# Designing a minibinder for a Sphingomonadaceae Omp19 domain protein

The target is an alkaline proteinase inhibitor/outer membrane lipoprotein Omp19 domain-containing protein from Sphingomonadaceae.

Target sequence: MRSTILLAAALGLAACSGGESANNESSGGSAAVEPTPNDLTVDPQNSVVPIPAVSPSPIAAIPGGFQGHWGMVSGDCDPASGADKGTLTIAGNRLSFFESRGTAATIRQTRPDQIAFDLPMSGEGMTWSEPTTLTLLDDGKTLVREAKGDANRAGSFRYSRCPA

Starting binder sequence: QFPYSREEAERIVEELLRRAREAGDRDAIEVLEQILENVRRGKNPLSPSSFRYYYQKYYKKYLGQ

Co-folded model of the target and the binder:
């Protein structure tokens, strides 16, 4: 299997990710720019630092807009179907998937409709860590879950809110 | 891991999606559109296990044995 080919596209992120080195103080201070014609060593001209972005303080609970039942497909909203493989239930700080579950820790609200947290997971006889960002869209009817960690579990997943 | 290049994966998922649309398979359309979005962003369509389950199900249904 030739797994190497797809990775070349990741380099483009470096250009767009000036943000990884930027503290995202969105004013975009070009703080790193001073002419240094001699050497490309560490940026010695970075004497002006934009106001650093601070992480929000953790919150105790997942906000109400994220709570409830979510499904990738309509059948995921019917637990009697026996085929609800794309289900996600958020109750309190607990996220429950078809065969795995976790309790959110160190929850931070990064935007009015977005939270991020650590998610120690268990299921299928294993444990793992799955740092997670949840974003609400469409007036709270759509949930986007971005999961990091193990390459076999990482990704971006979209859910529709299940009817009550 | 997913054994195909991003372009190959995109073609496969696009074909699955075309067939699901021809069949009026709303559940397949919903999940295959998400898988396609992830493939276009350079993600593996078999990650995570829920995508793997639905990808395999609809691959068998529309392109498989």
């Amino acid at each position: 299997m030739r797994s190497t080919i797809l990775l070349a596209a990741a380099l483009g992120l470096a250009a767009c990710s000036g943000g990884e080195s930027a503290n995202n103080e969105s004013s975009g201070g070009s703080a790193a720019v001073e002419p240094t014609p001699n050497d490309l060593t560490v940026d010695p001209q970075n004497s002006v630092v934009p106001i650093p972005a601070v992480s929000p303080s953790p919150i105790a609970a997942i906000p109400g807009g994220f709570q409830g039942h979510w499904g990738m497909v309509s059948g995921d909203c019917d637990p009697a179907s026996g085929a609800d493989k794309g289900t996600l239930t958020i109750a309190g700080n607990r996220l429950s998937f078809f065969e795995s579950r976790g309790t959110a820790a160190t929850i931070r609200q990064t935007r009015p409709d977005q939270i991020a947290f650590d998610l120690p997971m268990s299921g299928e006889g294993m444990t793992w860590s799955e740092p997670t960002t949840l974003t609400l869209l469409d007036d709270g009817k759509t949930l986007v879950r971005e999961a990091k960690g193990d390459a076999n579990r990482a990704g971006s997943f979209r859910y529709s809110r299940c009817p009550a | 891991q997913f054994p195909y290049s991003r372009e190959e994966a995109e073609r496969i998922v696009e074909e699955l999606l075309r067939r699901a649309r021809e069949a009026g398979d709303r559940d397949a359309i919903e999940v295959l559109e998400q898988i396609l979005e992830n493939v276009r962003r350079g993600k593996n369509p078999l990650s995570p296990s829920s995508f793997r389950y639905y990808y395999q199900k609809y691959y068998k249904k529309y392109l498989g044995q």

All structures and shifts in binding here are computer predictions, not measurements.

## Lys43 to His

Problem: Does changing the binder's Lys43 to His damage its interface with the target?

Solution: No, predicted binding improves greatly, and this mutant becomes the current lead. Lys43, in a loop, has no lasting target contact, whereas histidine rests against the target's Ala154 and Gly155. A flat ring plausibly suits these small residues, which leave the backbone exposed. The binder also shifts position, and its Ser47 stops packing against the target's Asn152.

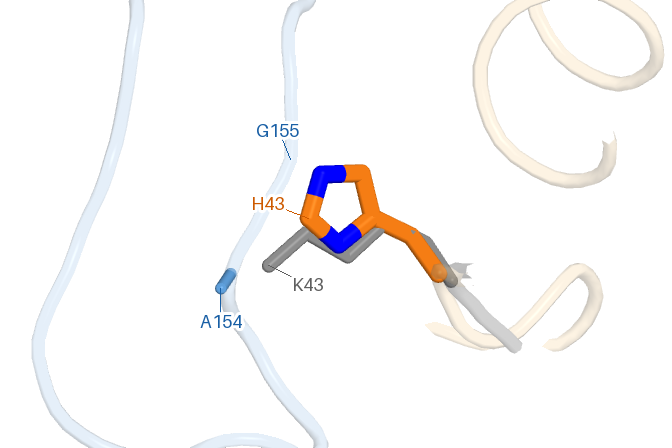
Lys43 to His near the target's Ala154 and Gly155, with the old binder overlaid on the new pose, the old side chain gray, the new one orange and target residues blue. Here and below, any dashes link polar atoms that lie close in one sampled model; some don't hold up in repeat predictions, and the text doesn't count them.

## Asn44 to Asp

Problem: Does changing Asn44 to Asp make this a weaker binder?

Solution: Yes, it is predicted to be weaker, so Asn44 stays. This loop residue grazes the target's Asn152, while aspartate makes no steady contact. Trading a neutral amide for a negative charge may be unfavorable here, though such a faint contact explains little.

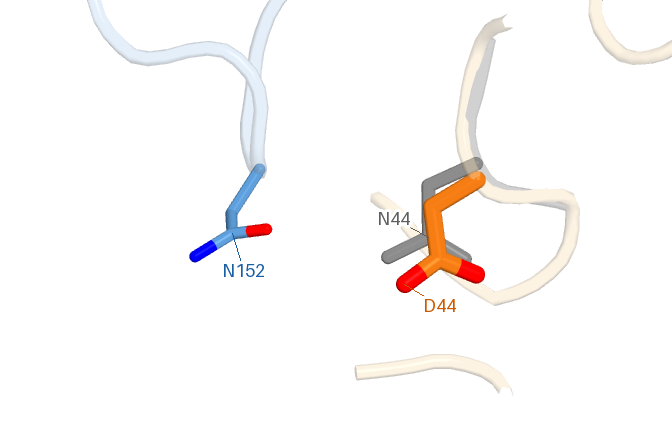
Asn44 to Asp beside the target's Asn152.

## His43 to Ala

Problem: What would you expect from changing His43 to Ala?

Solution: Expect much weaker binding, so His43 stays. Alanine loses the packing against the target's Ala154 and Gly155, presumably because a methyl group cannot reach as far as the ring.

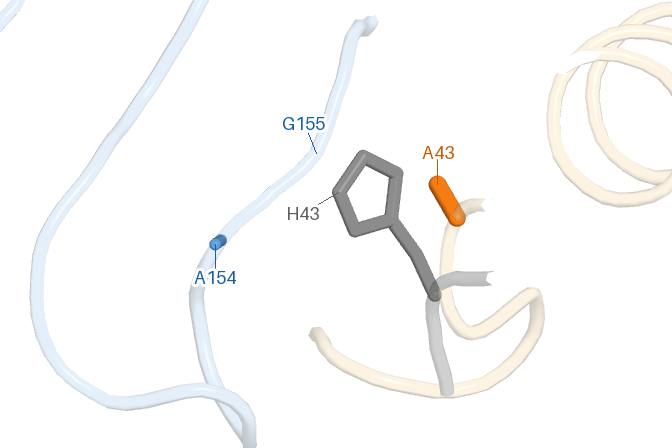
His43 to Ala near the target's Ala154 and Gly155.

## His43 to Gln

Problem: Is the His43 to Gln mutant stronger or weaker than the current lead?

Solution: Much weaker, by prediction, and it is set aside. Glutamine still lies against the target's Ala154 and forms a hydrogen bond to the Gly155 backbone, while the binder's Ser50 gains contact with the target's Lys85. These contacts don't explain the drop, but histidine's rigid ring may fit better than a flexible amide side chain.

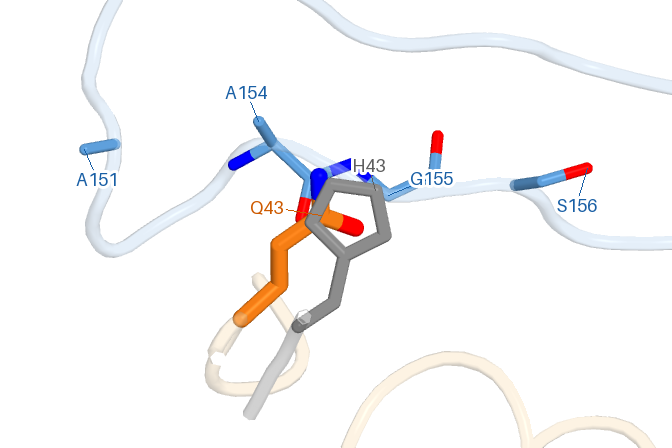
His43 to Gln with the target's Ala151, Ala154, Gly155 and Ser156.

## Asn38 to Arg

Problem: Does changing Asn38 to Arg give tighter, looser or the same binding?

Solution: Far looser in the prediction, so Asn38 stays. From the binder's second helix, asparagine hydrogen-bonds to the backbone of the target's Ser156, in a strand. The longer arginine bonds to the backbone of Ala154 instead. A short amide seems better matched to this strand, and added packing by the binder's Asp27 and Ser50 does not compensate.

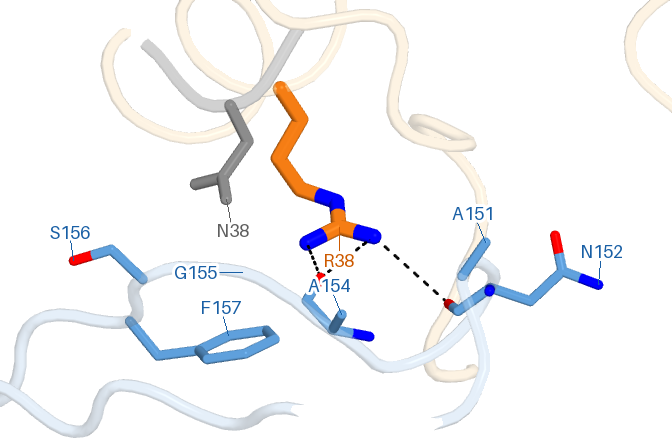
Asn38 to Arg among the target's Ala151, Asn152 and Ala154 through Phe157.

## Ala9 to Ile and Ser47 to Arg

Problem: Does changing Ala9 to Ile and Ser47 to Arg harm the interface?

Solution: No, predicted binding benefits greatly, and this mutant becomes the current lead. In the loop, Ser47 hydrogen-bonds to the backbone of the target's Asn152, whereas arginine leans against that residue. The binder's Asp27 also gains packing with the target's Ser74. Position 9, in the first helix, makes no steady target contact either way, though isoleucine could affect the binder's fold. Neither change can be credited alone.

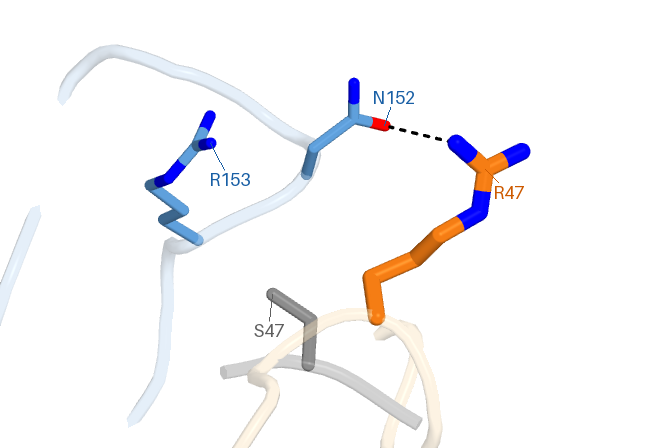
Ser47 to Arg beside the target's Asn152 and Arg153.

## His43 to Gln and Arg47 to Ser

Problem: Do His43 to Gln and Arg47 to Ser together weaken the binder?

Solution: Yes, modelled binding is far weaker, and both are dropped. Gln43 contacts the target's Ala154 and Gly155, where histidine in this lead contacts only Gly155. Ser47 replaces packing with a backbone hydrogen bond to the target's Asn152. The binder's Ser50 moves from the target's Met72 to Lys85, which the binder's Tyr54 stops touching. Gln43 is the likelier cause, having already fared badly alone.

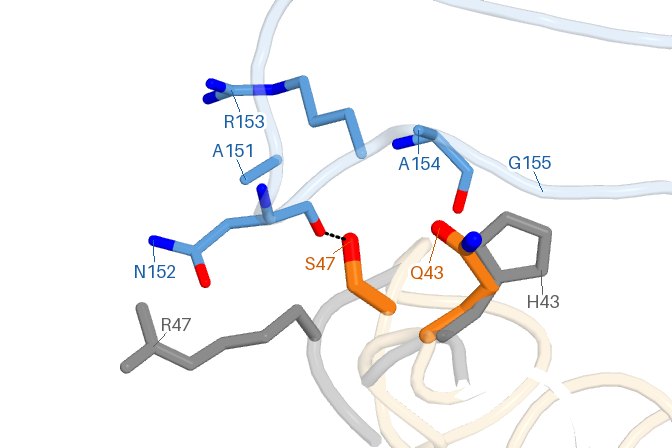
His43 to Gln and Arg47 to Ser along the target's Ala151 through Gly155.

## Arg47 to Leu

Problem: What should happen if Arg47 is changed to Leu?

Solution: Expect roughly unchanged binding, and Arg47 stays for now. Leucine sits against the target's Asn152 as arginine does, and the binder's Asn38 adds packing with the target's Ser156. A positive charge therefore seems unnecessary at position 47.

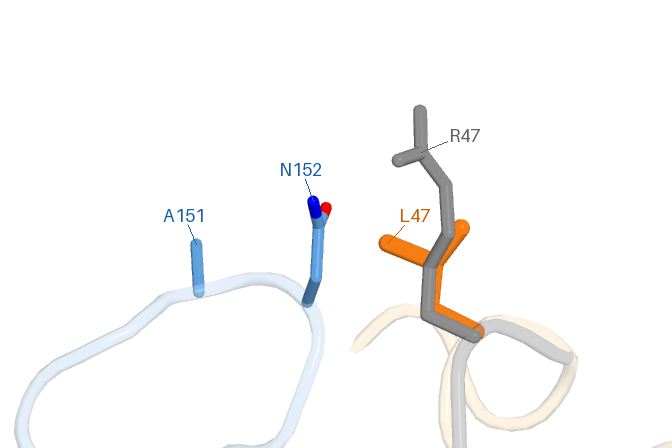
Arg47 to Leu beside the target's Ala151 and Asn152.

## Asn38 to His and Ser50 to Thr

Problem: With Asn38 changed to His and Ser50 to Thr, is the mutant stronger or weaker than the current lead?

Solution: Weaker, as computed, so neither is kept. His38 loses the backbone hydrogen bond to the target's Ser156 and only brushes that region. Thr50, in the third helix, keeps the target's Met72 and adds packing and a backbone hydrogen bond with Lys85. Elsewhere, the binder's Gln34 gains a contact, while His43 and Tyr54 lose packing. The missing Ser156 bond echoes the Arg38 mutant, but the two changes cannot be separated.

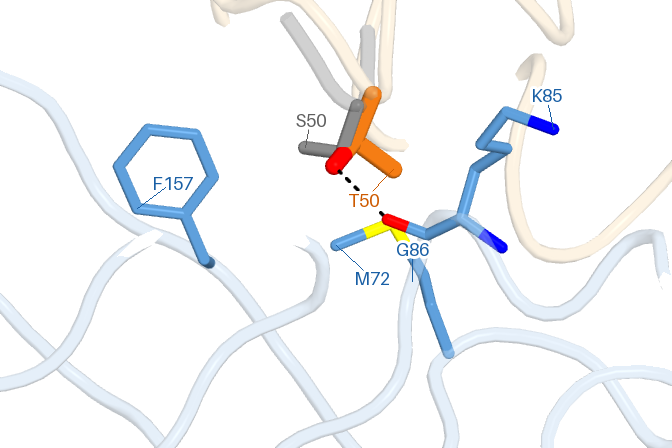
Ser50 to Thr with the target's Met72, Lys85, Gly86 and Phe157.

## Arg47 to Gly and Pro48 to Asn

Problem: Do Arg47 to Gly and Pro48 to Asn give tighter, looser or the same binding?

Solution: Tighter by prediction, making this mutant the current lead. Gly47 only skims the target's Asn152, and Asn48 keeps proline's contact with the target's Phe157. The gains lie elsewhere: the binder's Asn44 hydrogen-bonds to Asn152, its Asp27 bonds to the target's Gly75 backbone, and its Glu30 meets the target's Val73. Together, the changes may free the loop to settle more favorably.

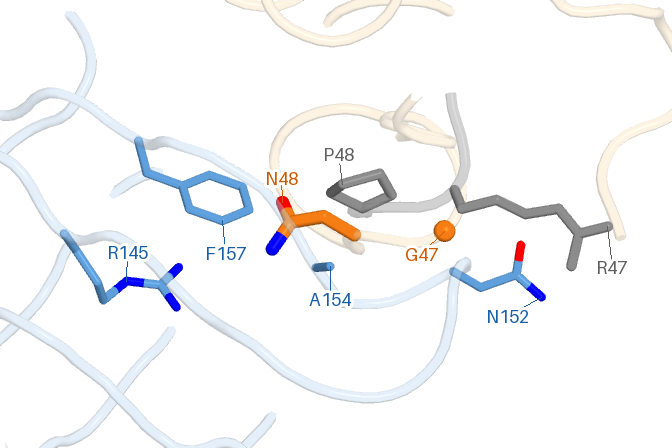
Arg47 to Gly and Pro48 to Asn near the target's Arg145, Asn152, Ala154 and Phe157.

## His43 to Leu and Phe51 to Tyr

Problem: Is the interface damaged by changing His43 to Leu and Phe51 to Tyr?

Solution: Yes, predicted binding suffers, and both are discarded. Leu43 keeps the target's Ala154 but loses Gly155. Tyr51, in the third helix, retains phenylalanine's hydrophobic contacts with the target's Met72 and Phe157 and adds a hydrogen bond to the Ser156 backbone. The binder's Glu30 leaves the target's Val73. Losing histidine again is a plausible cause, but tyrosine is untested alone.

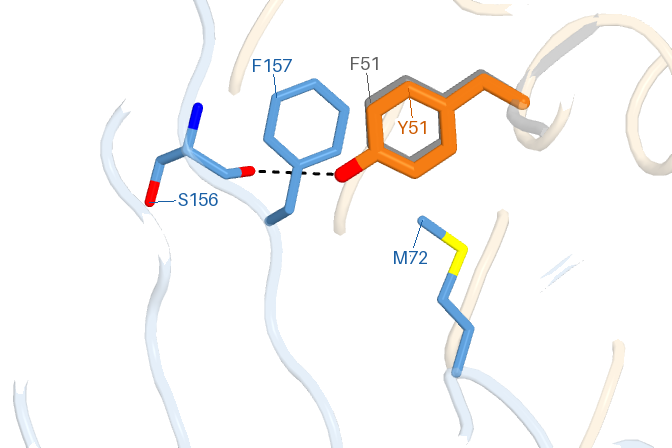
Phe51 to Tyr with the target's Met72, Ser156 and Phe157, the old binder overlaid on the new pose.

## Leu16 to Ala

Problem: Is the binder weaker with Leu16 changed to Ala?

Solution: No, it is predicted to be about equivalent, and Leu16 stays. Neither side chain at this first-helix position makes steady target contact, which probably explains the tolerance.

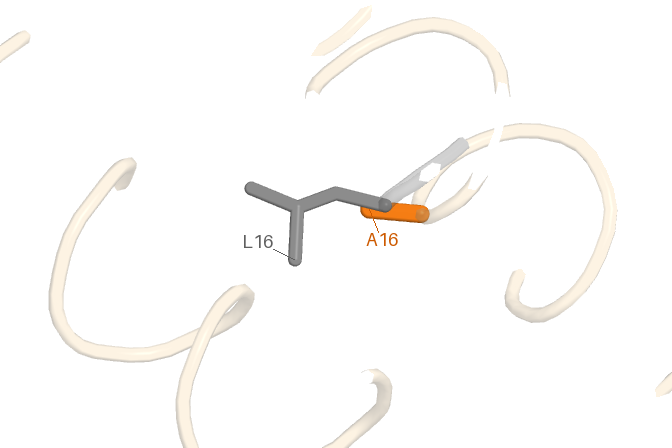
Leu16 to Ala, with no target residue close enough to draw.

## Gly47 to Ser and Asn48 to Val

Problem: What would you expect from changing Gly47 to Ser and Asn48 to Val?

Solution: Expect little difference in binding, so the current lead stands. Ser47 fits more closely against the target's Asn152, and Val48 contacts Arg153 as well as Phe157. Meanwhile, the binder's Asp27 and Ser50 lose backbone hydrogen bonds to the target's Gly75 and Lys85, respectively, and its Glu30 leaves the target's Val73. Gains and losses may cancel.

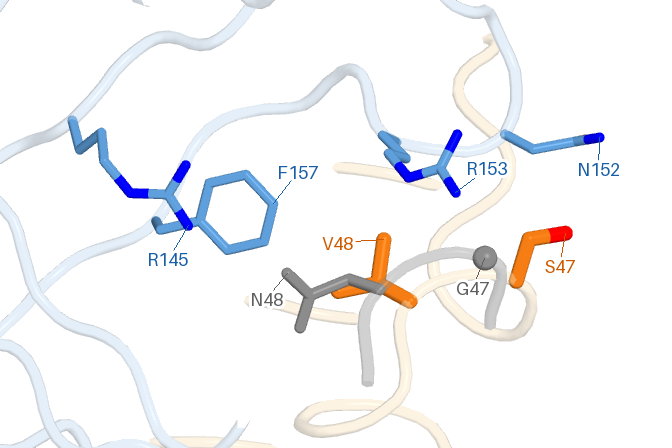
Gly47 to Ser and Asn48 to Val near the target's Arg145, Asn152, Arg153 and Phe157.

## Gln56 to Lys

Problem: Is the Gln56 to Lys mutant stronger or weaker than the current lead?

Solution: Neither, as predicted binding is about on par, and Gln56 stays. This third-helix position has no lasting target contact before or after, so the new charge apparently finds no partner.

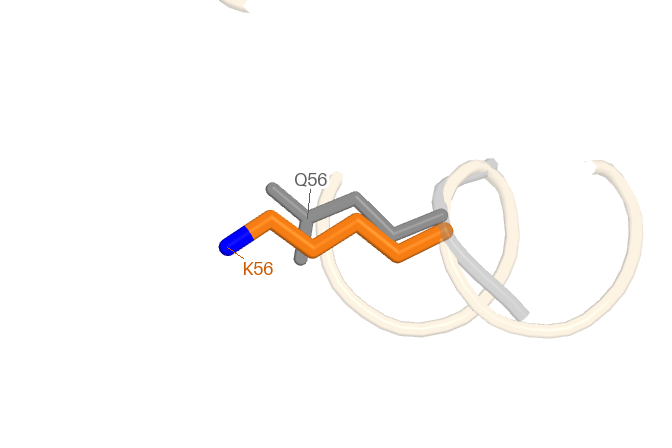
Gln56 to Lys, with no target residue near enough to show.

## Arg41 to Lys

Problem: Is binding tighter, looser or the same after changing Arg41 to Lys?

Solution: About the same in the prediction, so Arg41 stays. Both side chains are long and positive, and both only graze the target's Ser156 from the second helix.

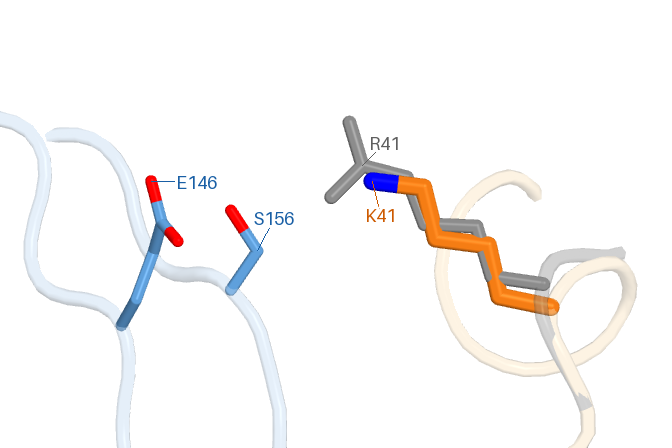
Arg41 to Lys near the target's Glu146 and Ser156.

## Phe2 to Met

Problem: Does changing Phe2 to Met hurt the interface?

Solution: No, predicted binding holds about level, and Phe2 is retained. Neither hydrophobic residue engages the target steadily from this loop near the binder's N-terminus.

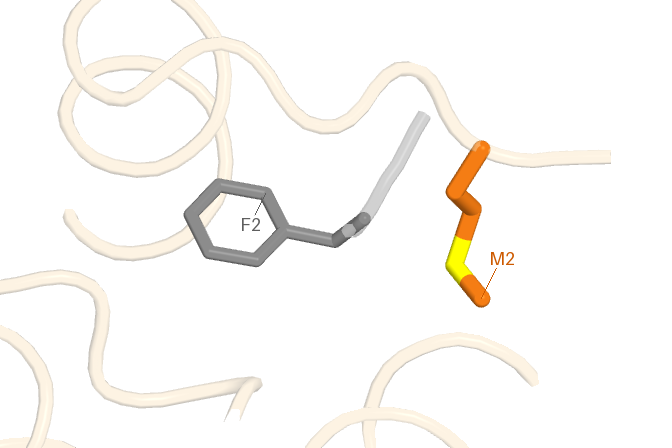
Phe2 to Met, with the old binder overlaid on the new pose and no target residue close enough to draw.

## Tyr53 to Phe

Problem: Does changing Tyr53 to Phe make a weaker binder?

Solution: No, modelled binding is roughly equal, and Tyr53 stays. Both rings lie against the target's Lys85 from the third helix, suggesting that the hydroxyl adds little.

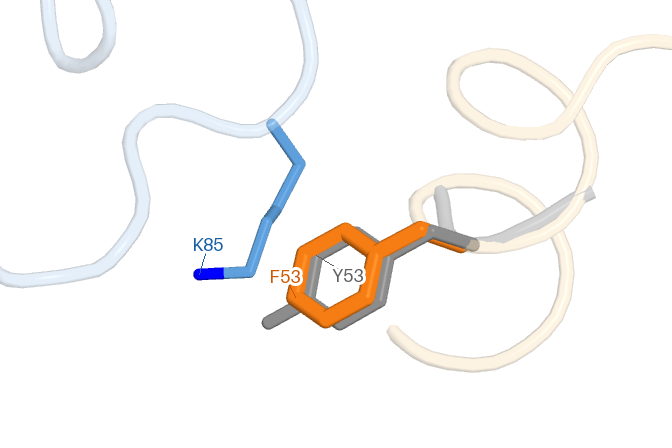
Tyr53 to Phe beside the target's Lys85.

## What the target wants from a binder

The best design carries Lys43 to His, Ala9 to Ile, Ser47 to Gly and Pro48 to Asn. Its interface is confidently modelled, and its predicted binding is far better than the starting binder's.

Final sequence: QFPYSREEIERIVEELLRRAREAGDRDAIEVLEQILENVRRGHNPLGNSSFRYYYQKYYKKYLGQ

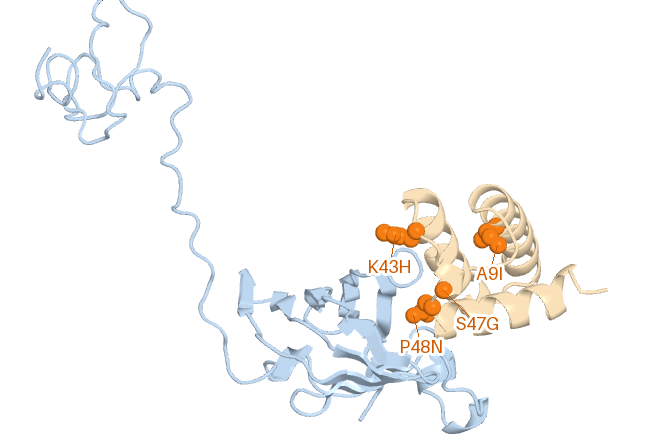
The final complex, with the target pale blue, the binder pale orange and side chains that differ from the start as orange spheres.

The predictions most clearly favor histidine at binder position 43, against the target's Ala154 and Gly155. They also favor neutral amides at 38 and 44, where asparagines hydrogen-bond to the target's Ser156 backbone and Asn152, respectively. Loop positions 47 and 48 are more permissive: Gly with Asn does well, and Ser with Val about equally so. At 53, either Tyr or Phe serves against the target's Lys85.

Other contacts support the modelled interface without being tested individually. From the second helix, Asp27 hydrogen-bonds to the target's Ser74 and Gly75, Val31 meets Val73, and Glu30 and Glu37 form salt bridges with Arg158, whose backbone bonds to the binder's Gln34. From the third, Phe51 covers the target's Met72 and Phe157, Ser50 bonds to the Lys85 backbone, Arg52 pairs with Glu124, and Tyr54 contacts Val73 and Lys85 while bonding to Asp76.

The changes tried at binder positions 2, 16, 41 and 56 make little predicted difference. The predictions favor avoiding Lys, Ala or Gln at 43, Arg at 38 and Asp at 44, with weaker evidence against Leu43 and His38. An added hydrogen bond is not enough by itself, since several mutants gain one and still have poorer predicted binding.